# Reshaping a nanobody against a Kp4 domain protein

The starting design was a 124-residue nanobody, modelled against a killer toxin Kp4 domain-containing protein from Hypocreales.

Target: MKYSVILSFGSLAATTSALGINCRGSFACGGGSGNLINLKSIVDNIQPRDRFYPAQQQIACTGDTCAFFQNGASGTAEQVSADLQALLDHGCKKCGSVPTQPGNNVADGQLTVNYVSHPNCQGAC

Starting nanobody: QVQLVESGGGLVQAGDSLRLACAASGIIFNLDVMGWFRQAPGKEREYIARINVGRGKTYYADSVKGRYTISRDNAKNTAYLQMNSLKPEDTANYYCAAQDPNDTTPNDEDDAYWGQGTQVTVSS

Predicted structure:
């Protein structure tokens, strides 16, 4: 993939990009099938529903794809179930991220589904 | 920063074998995965194979499964794509990709490190 960048002379305005809910992930997400639906099913069955997950702790994995909070976010299994549903409703199939704070900006905290080098579990972690 | 350089492309006959190499240099100890894509003229880029850098676990697209093998030489920081039983349909520009750990920022396919590509042409 190659980009040509055309810079207009005389403009110094910074373009601020905020990334909201998205279906982004590693190119290695392309090797998984049914990642989000599988993860949703796993997390929906986690008990208790108020089981708490800090940032960066793997919550559930299917193959090499896991769900986990990033950018300081944390939450309960119930919140993770809702976030996974939001990714599915957004049209994501394999990987993606959903903001955990108002403002639709993953930089303020997110639930992430993505490829990981070392899944800690298969199923509920 | 990681730099990727592909080599080993060329013109071959249907049924032949060819081995591509992707040499990685720079800050390579952070890589999670290396992989191969291909793009024929007028077609969308196709994800064809990957290898997990640490565990060596592999994936192949159905279009190449059984004919292609991805491997890695850790000492040389090089991924290889062995392509057997080549068909005219395999004609494409082949690109190597590598990606960092995803522990702090959402990755995207376009945020991976990409090589310049190496052309493979399979004549009938």
């Amino acid at each position: 993939m190659k980009y040509s960048v055309i810079l207009s002379f005389g403009s110094l305005a910074a373009t601020t990009s905020a990334l909201g809910i998205n279906c982004r992930g590693s190119f290695a997400c392309g090797g998984g099938s049914g990642n989000l639906i599988n993860l949703k099913s796993i997390v929906d069955n986690i008990q208790p529903r108020d089981r708490f997950y800090p940032a960066q702790q793997q919550i559930a994995c299917t193959g090499d794809t896991c769900a986990f909070f990033q950018n300081g976010a944390s939450g309960t299994a119930e919140q993770v179930s809702a976030d996974l549903q939001a990714l599915l409703d957004h049209g994501c199939k394999k990987c993606g991220s959903v903001p955990t704070q108002p403002g639709n900006n993953v930089a303020d905290g997110q639930l992430t589904v993505n490829y990981v080098s070392h899944p800690n579990c298969q199923g509920a972690c | 920063q990681v730099q990727l350089v592909e080599s080993g492309g060329g013109l071959v006959q249907a049924g032949d074998s060819l081995r591509l190499a992707c040499a990685a240099s720079g800050i390579i100890f952070n890589l999670d995965v290396m992989g191969w894509f291909r793009q024929a003229p007028g077609k969308e880029r196709e994800y064809i194979a990957r290898i997990n850098v640490g565990r060596g676990k592999t994936y192949y697209a159905d279009s190449v499964k059984g004919r292609y093998t991805i491997s890695r030489d850790n000492a040389k920081n090089t991924a290889y794509l062995q392509m057997n039983s080549l068909k005219p349909e395999d004609t494409a520009n082949y690109y190597c990709a590598a990606q960092d750990p995803n522990d702090t920022t959402p990755n995207d396919e376009d945020d991976a490190y990409w090589g310049q590509g190496t052309q493979v042409t399979v004549s009938s």

Numbering is sequential along each chain, with no antibody scheme. The binder's Val33, Phe37, Tyr47, Ala97 and Gln99 gathered around Phe27, on a target helix. CDR2 reached target Asp64 and the stretch from Tyr115 to His118, while CDR3 met target Arg24 to Ser26 and Gln70.

All structures and binding outcomes here were computed, and none was tested experimentally. Each round mutated the incumbent, the best design so far.

## CDR3 and the CDR2 tip

Round 1 was A97I+P101T+N107A, all in CDR3. Ala97 lay against target Phe27, Pro101 had no steady partner, and Asn107 made a backbone hydrogen bond to target Gly25. Predicted affinity was far higher, and the variant became the incumbent. Ile97 stayed on Phe27, Thr101 reached target Tyr115, and the backbone bond from Ala107 moved to target Ser26. Fuller burial of the aromatic rings may have helped.

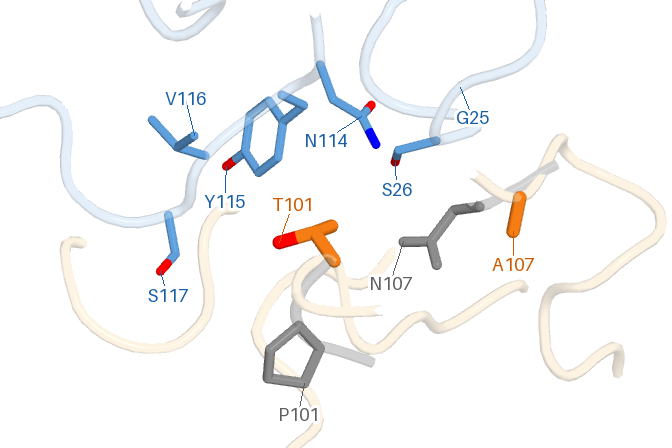
N107A and P101T near target Gly25, Ser26 and Tyr115, with old side chains gray, new ones orange and target residues blue. Throughout, dashed lines are the polar contacts of just the one model drawn; only those that persist from model to model count as bonds in the text.

Round 2 tried K57L+D108E+E109P. Lys57 formed a salt bridge with target Asp64, while Asp108 grazed target Arg24 and Gly25, and Glu109 grazed Gly25 and Phe27. With these mutations, the binder was predicted to bind worse. Glu108 met Arg24 and Pro109 met Phe27, but Leu57 could not pair with Asp64. Binder Arg50 also left the target helix, and these polar losses probably outweighed the added packing.

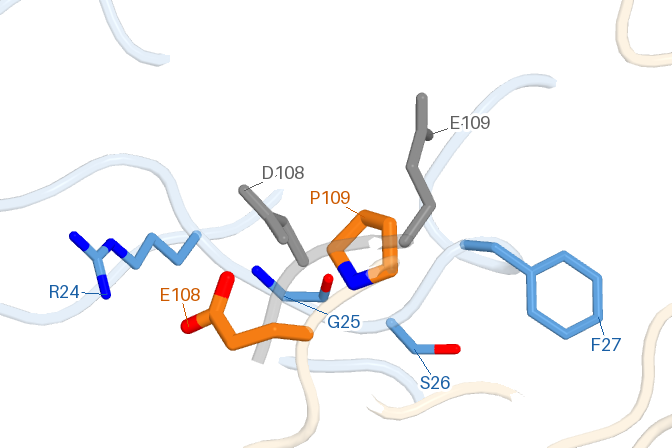
D108E and E109P beside target Arg24, Gly25, Ser26 and Phe27.

Round 3 introduced D32L+R55K+T104L. Asp32 rested on target Ser117, and Thr104 brushed target Gln70. Arg55 paired with target Asp64, hydrogen-bonded to the Ser117 backbone and leaned on His118. The predicted advantage went to the incumbent. Leu104 gained contacts with target Gln56 and Gln70, but Leu32 lost its partner and Lys55 kept only the salt bridge. Lysine's compact amine apparently could not cover as much as arginine's broad guanidinium group.

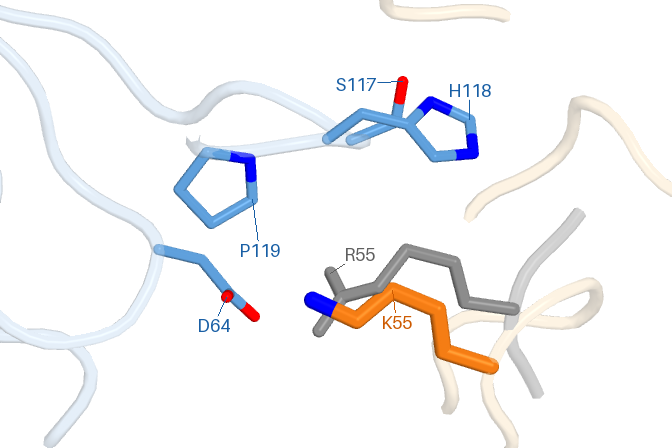
R55K beside target Asp64, Ser117 and His118.

Round 4 tested I97A+P106K+A107S. Ile97 touched target Phe27, Pro106 touched Thr112, and Ala107 bonded to the Ser26 backbone. Predicted engagement was about the same, so the incumbent stayed. Ala97 still reached Phe27, Lys106 found no steady partner, and Ser107 added hydrogen bonds to target Asn114. Gains and losses may have cancelled.

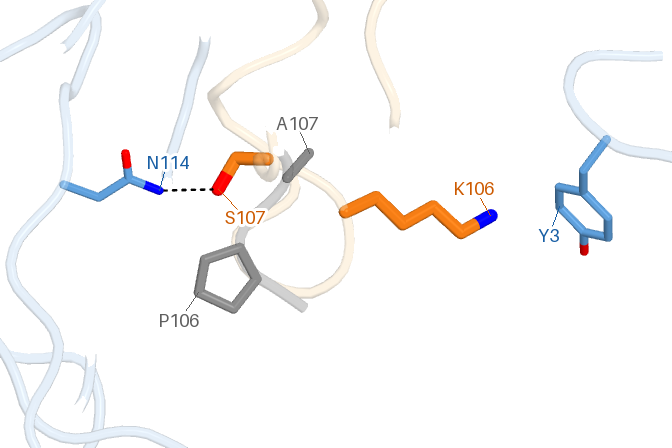
P106K and A107S with target Tyr3 and Asn114, the old binder overlaid on the new pose.

Round 5 made R55Q+T104I+A107V, replacing Arg55's links to target Asp64, Ser117 and His118, Thr104's light touch on Gln70, and the residue bonded to the Ser26 backbone. The computed verdict was an impaired binder. Ile104 met target Asn71 and Val107 bonded to the Gly25 backbone, but Gln55 only skimmed arginine's former partners. Losing the charge pair was a likely cost.

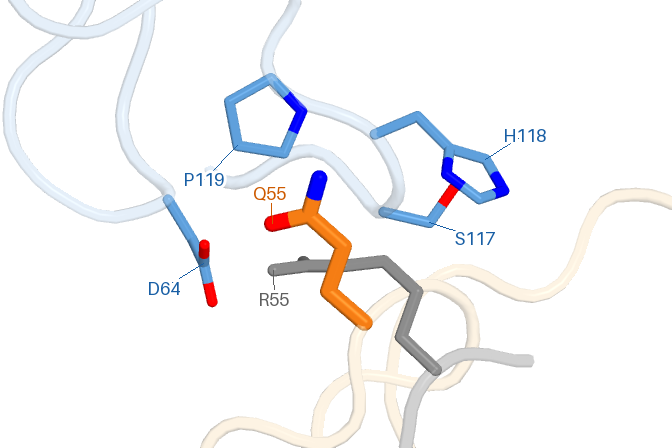
R55Q near target Asp64, Ser117, His118 and Pro119.

## Around target Phe27 and Asp64

Round 6 was D32S+I97W+D108Y. Asp32 lay on target Ser117 and Ile97 on Phe27, with Asp108 loosely beside Arg24 and Gly25. Predicted affinity fell. Tyr108 gained packing and a hydrogen bond to target Gln110, while Ser32 lost contact. Trp97 reached Phe27, but the binder moved and its Val33 left that ring, suggesting that tryptophan crowded the pocket.

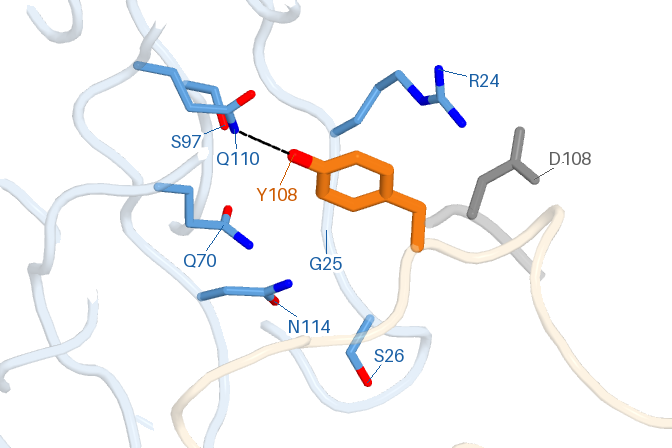
D108Y near target Arg24, Gly25 and Gln110, the old binder overlaid on the new pose.

Round 7 tried N52G+R55D+D111K. Asn52 hydrogen-bonded to target Tyr115 and the Ser117 backbone, Arg55 bridged Asp64 and Ser117, and Asp111 had no steady partner. This variant was expected to bind worse. The binder repositioned, Gly52 lost the hydrogen bonds, and Lys111 stayed unengaged. Asp55 put a negative charge close to target Asp64, probably turning attraction into repulsion.

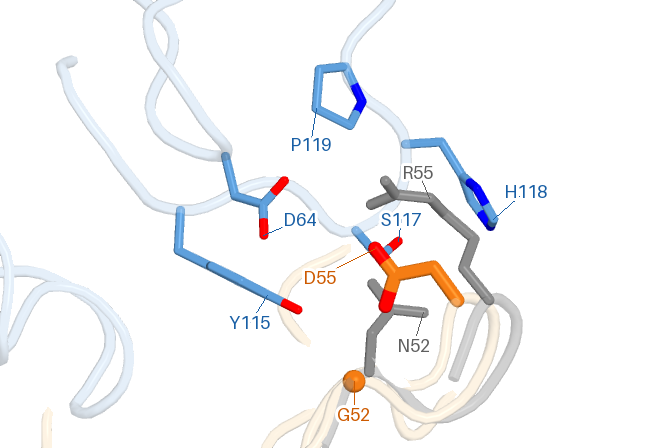
R55D and N52G near target Asp64, Tyr115 and Ser117.

Round 8 introduced M34L+R50W+E109N. Arg50 lay against target Ala28 and hydrogen-bonded to the Ala28 and Gly30 backbones, while Met34 and Glu109 grazed Phe27. The prediction favored the incumbent. Leu34 lost contact and Asn109 remained peripheral. Trp50 spread over the target helix and Tyr115 without arginine's hydrogen bonds. Its bulk may have caused the accompanying reorientation, which pulled binder Phe37 off Phe27 and Tyr47 off Gly30.

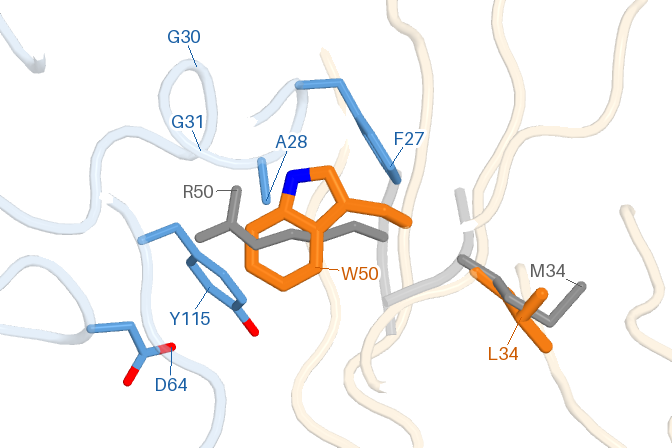
R50W and M34L near target Phe27, Ala28, Gly31 and Tyr115.

Round 9 tested G35A+R55L+Y59F. Gly35 was just within reach of target Phe27, Arg55 held Asp64, Ser117 and His118, and Tyr59 covered Gly31. The result was a loss in predicted engagement. Ala35 pressed on Phe27, which binder Tyr47 left, and Phe59 covered target Gly31 and Gly32. Leu55 retained only His118, so nonpolar contact seemed a poor substitute for arginine's polar bonds.

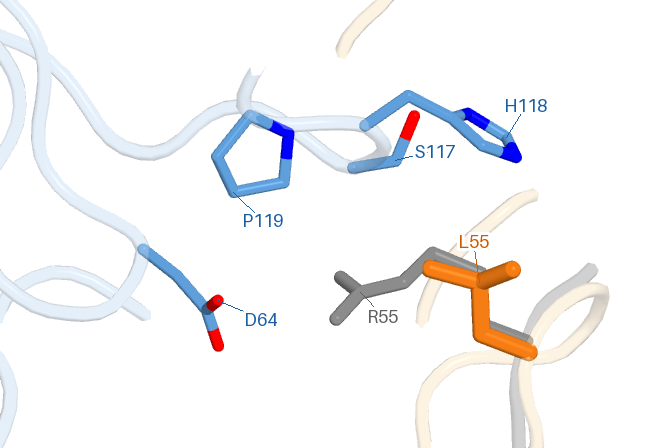
R55L beside target Asp64, Ser117 and His118.

Round 10 made G35D+R50S+E109L. Gly35 and Glu109 bordered target Phe27, and Arg50 gripped the helix backbone. The computed verdict was a severely impaired binder. No reliable binding arrangement emerged, so there were no contacts to interpret. A carboxylate buried beside Phe27 and a serine too short to replace arginine were both plausible causes.

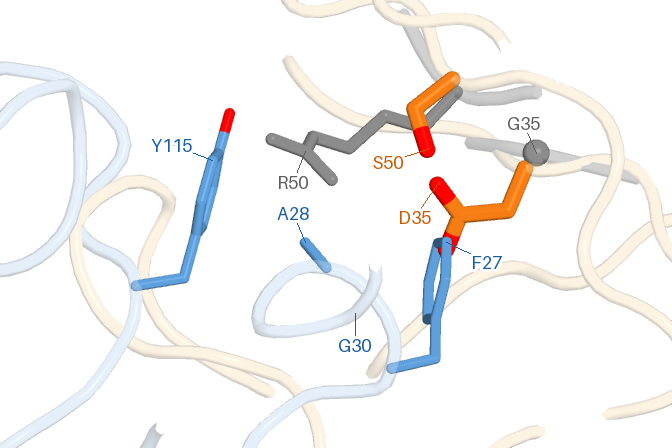
R50S and G35D near target Phe27, Ala28 and Gly30, the variant overlaid on the earlier design's pose.

## The target helix and its flanks

Round 11 was Y59N+I97V+P106V. Tyr59 rested on target Gly31, Ile97 on Phe27 and Pro106 on Thr112. Predicted affinity rose, and this became the incumbent. Asn59 added a hydrogen bond to the Gly31 backbone, Val97 kept Phe27, and Val106 touched both Thr112 and target Gln70. Binder Arg50 traded its Gly30 bond for a salt bridge to target Asp64. Glycine leaves its backbone accessible, which may have suited a small amide, though no mutation was tested alone.

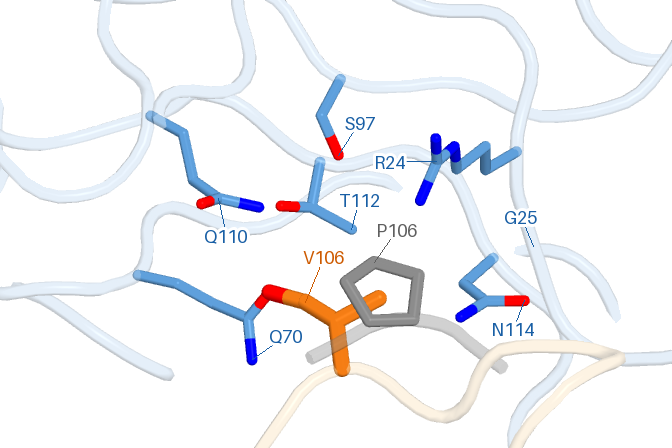
P106V near target Gln70, Thr112 and Asn114.

Round 12 tried V97F+Q99L+D110P. Val97 touched target Phe27, and Asp110 had no steady partner. Gln99 nestled against target Ser26 and Phe27, hydrogen-bonding to the serine and the Phe27 backbone. The variant was expected to bind far worse. Phe97 reached Phe27 and Pro110 met Ser26, but Leu99 made only a nonpolar contact with target Ala28. The binder shifted and its Val33 left the helix, consistent with crowding and lost polar anchoring.

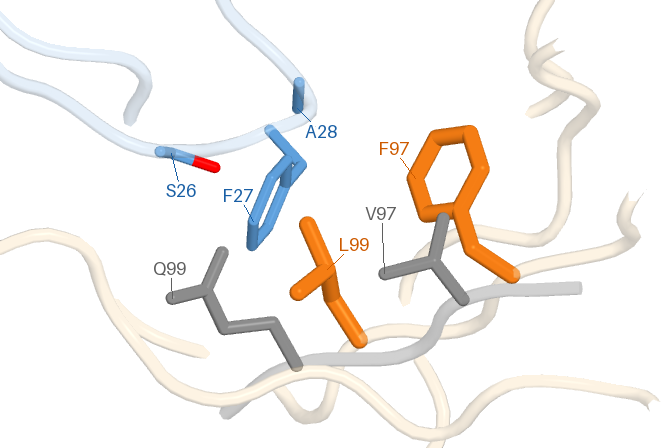
Q99L and V97F beside target Ser26, Phe27 and Ala28.

Round 13 introduced M34E+Q99W+T105R. Met34 grazed target Phe27 and Thr105 grazed Gln70, while Gln99 bonded to Ser26 and Phe27. The incumbent held a large predicted advantage. Glu34 and Arg105 remained marginal. Trp99 covered target Ser26, Phe27 and Tyr115 without the hydrogen bonds, and apparently displaced binder Arg50 and Thr101 from Tyr115. A charge at position 34, which normally faces the nanobody core, may also have hurt.

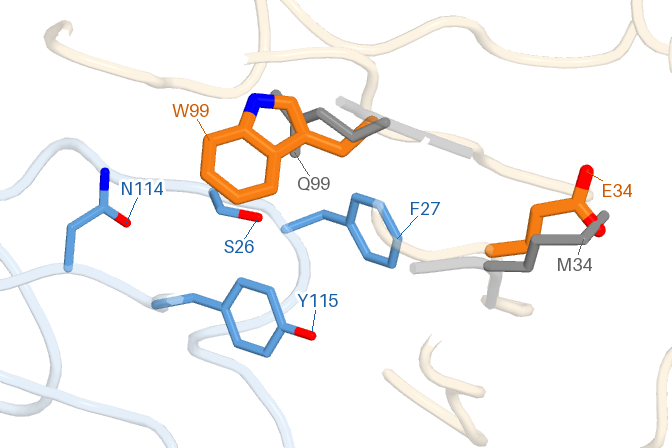
Q99W and M34E near target Ser26, Phe27 and Tyr115.

Round 14 tested D32S+Q99N+N102L. Asp32 lay against target Ser117, Asn102 skimmed it, and Gln99 anchored Ser26 and Phe27. Predicted engagement declined. Ser32 disengaged, Leu102 added nothing, and binder Thr101 left target Tyr115. Asn99 touched Phe27 but made no hydrogen bonds, suggesting that the amide needed glutamine's extra length.

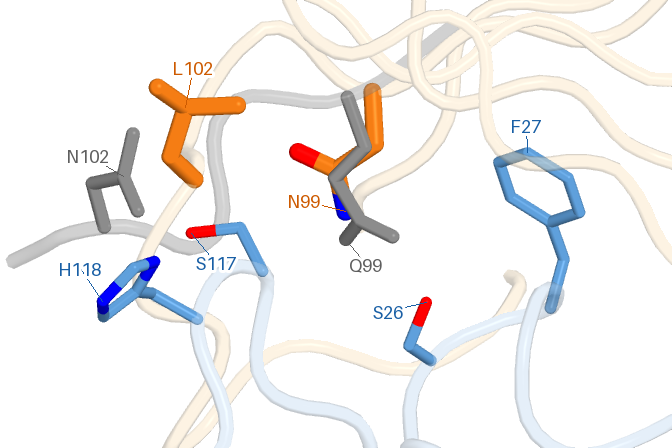
Q99N and N102L near target Ser26, Phe27 and Ser117.

Round 15 made V97A+T101P+V106Y. Val97 contacted target Phe27, Thr101 contacted Tyr115, and Val106 lay on Gln70 and Thr112. The computed verdict was a weaker binder. Ala97 kept Phe27, but Pro101 left Tyr115, Tyr106 brushed several residues without settling, and binder Asn59 lost target Gly31. Despite new hydrogen bonds from binder Asp32 and Asn102, looser packing probably prevailed.

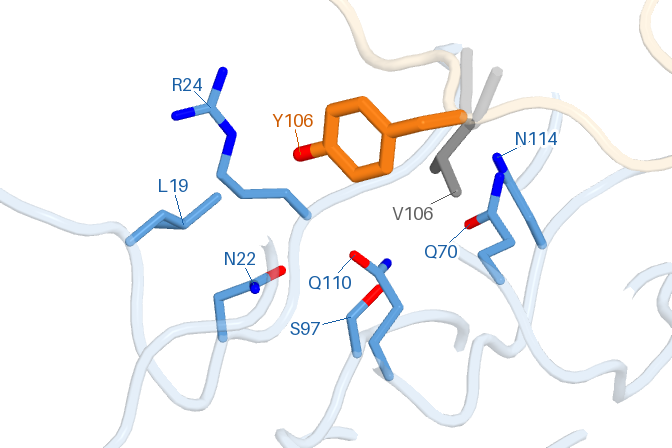
V106Y among target Leu19, Asn22, Arg24, Gln70 and Gln110.

Round 16 was G35D+N59D+D110E. Gly35 bordered target Phe27, Asn59 bonded to the Gly31 backbone, and Asp110 was unengaged. Predicted affinity was far lower. Glu110 stayed free, and Asp59, unable to donate a side-chain hydrogen bond, lost Gly31. Asp35 pressed against Phe27 while binder Phe37 and Tyr47 left the helix, again suggesting that this nonpolar pocket tolerated charge poorly.

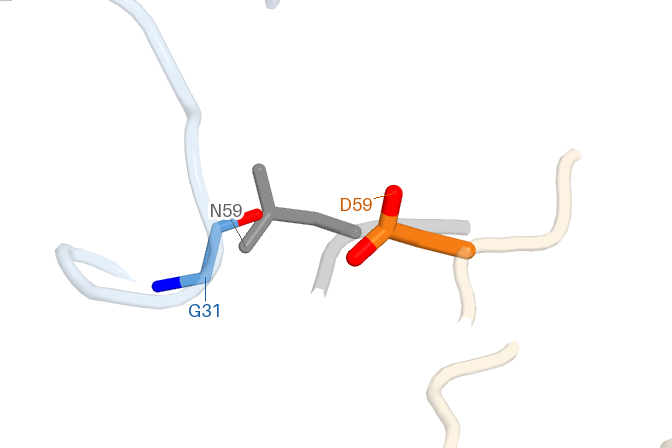
N59D beside target Gly31.

## Between target Ala28 and Tyr115

Round 17 tried V33L+R50H+Q99F. Val33 touched target Phe27, Ala28 and Tyr115. Arg50 linked Ala28, Tyr115 and Asp64, and Gln99 bonded to Ser26 and Phe27. The variant was predicted to bind worse. Leu33 preserved valine's contacts, but His50 kept only packing against Ala28, and Phe99 merely grazed Phe27. Neither ring replaced the lost polar bonds, the likely cost.

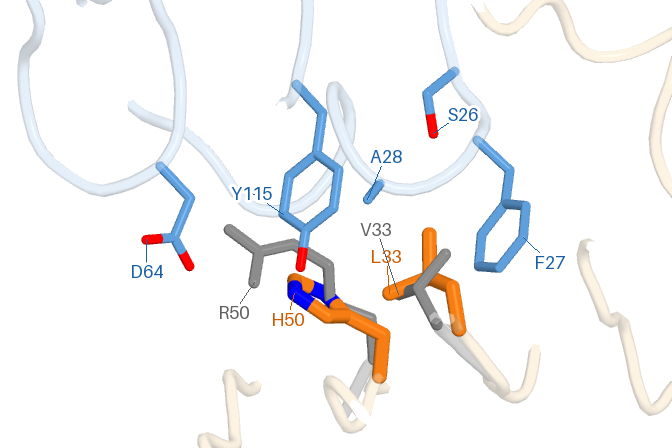
V33L and R50H near target Phe27, Ala28, Asp64 and Tyr115.

Round 18 introduced R50Y+D103N+T104G. Arg50 spanned target Ala28, Tyr115 and Asp64, Asp103 had no steady partner, and Thr104 brushed target Gln56. The predicted advantage went to the variant, making it the incumbent. Tyr50 lay against Ala28 and Tyr115 and hydrogen-bonded to Asp64, which neither tryptophan nor histidine had done. Asn103 bonded to target Ser117 and the His118 backbone, while the Gly104 and Val106 backbones bonded to target Asn114. Glycine's flexibility may have let CDR3 settle there, although the three contributions could not be separated.

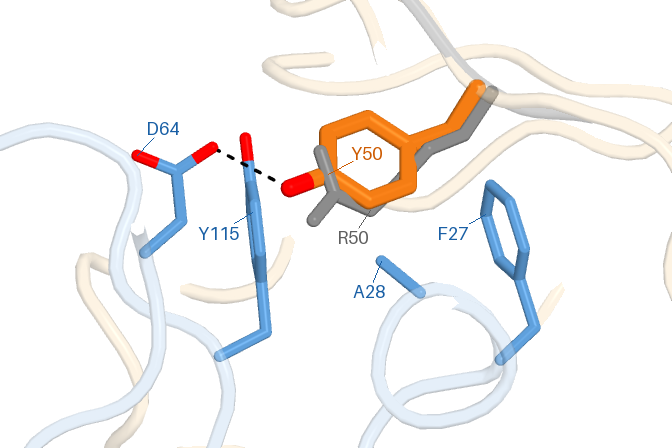
R50Y among target Phe27, Ala28, Asp64 and Tyr115.

## What the target wants

The best design came from round 18 and was predicted to bind far better than the start, with a confidently modelled interface. It carried R50Y+Y59N+A97V+P101T+D103N+T104G+P106V+N107A.

Final nanobody: QVQLVESGGGLVQAGDSLRLACAASGIIFNLDVMGWFRQAPGKEREYIAYINVGRGKTNYADSVKGRYTISRDNAKNTAYLQMNSLKPEDTANYYCVAQDTNNGTVADEDDAYWGQGTQVTVSS

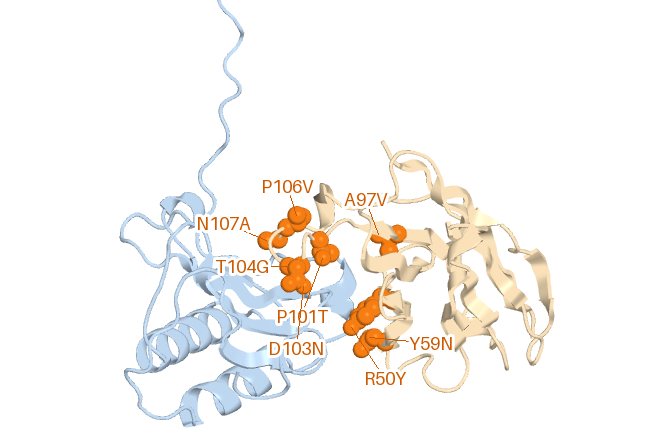
The final complex, with the target pale blue, the binder pale orange and side chains that differ from the start as orange spheres.

The predictions favored a snug, nonpolar pocket for target Phe27, lined by binder Val33, Phe37 and a modest aliphatic residue at 97, with glycine left at 35. At its edge they favored Gln99, whose length and amide suited target Ser26 and the Phe27 backbone, and Asn59 for the Gly31 backbone.

Around target Tyr115 and Ser117, they favored packing from binder Tyr50 and Thr101 and hydrogen bonds from Asp32, Asn52 and Asn103. Target Asp64 suited a donor or positive charge, supplied by Tyr50 and Lys57. Every variant replacing binder Arg55 scored worse, although it was not among the final design's steady contacts. CDR3 completed the interface with backbone bonds to target Gly25, Gln70 and Asn114, and a salt bridge from Asp108 to target Arg24.

Because mutations came in groups, these preferences remain inferences. The predictions argued against aromatic bulk at binder position 97, acids at 35, 55 or 59, replacing Gln99, and giving up well-placed polar bonds merely to cover more surface.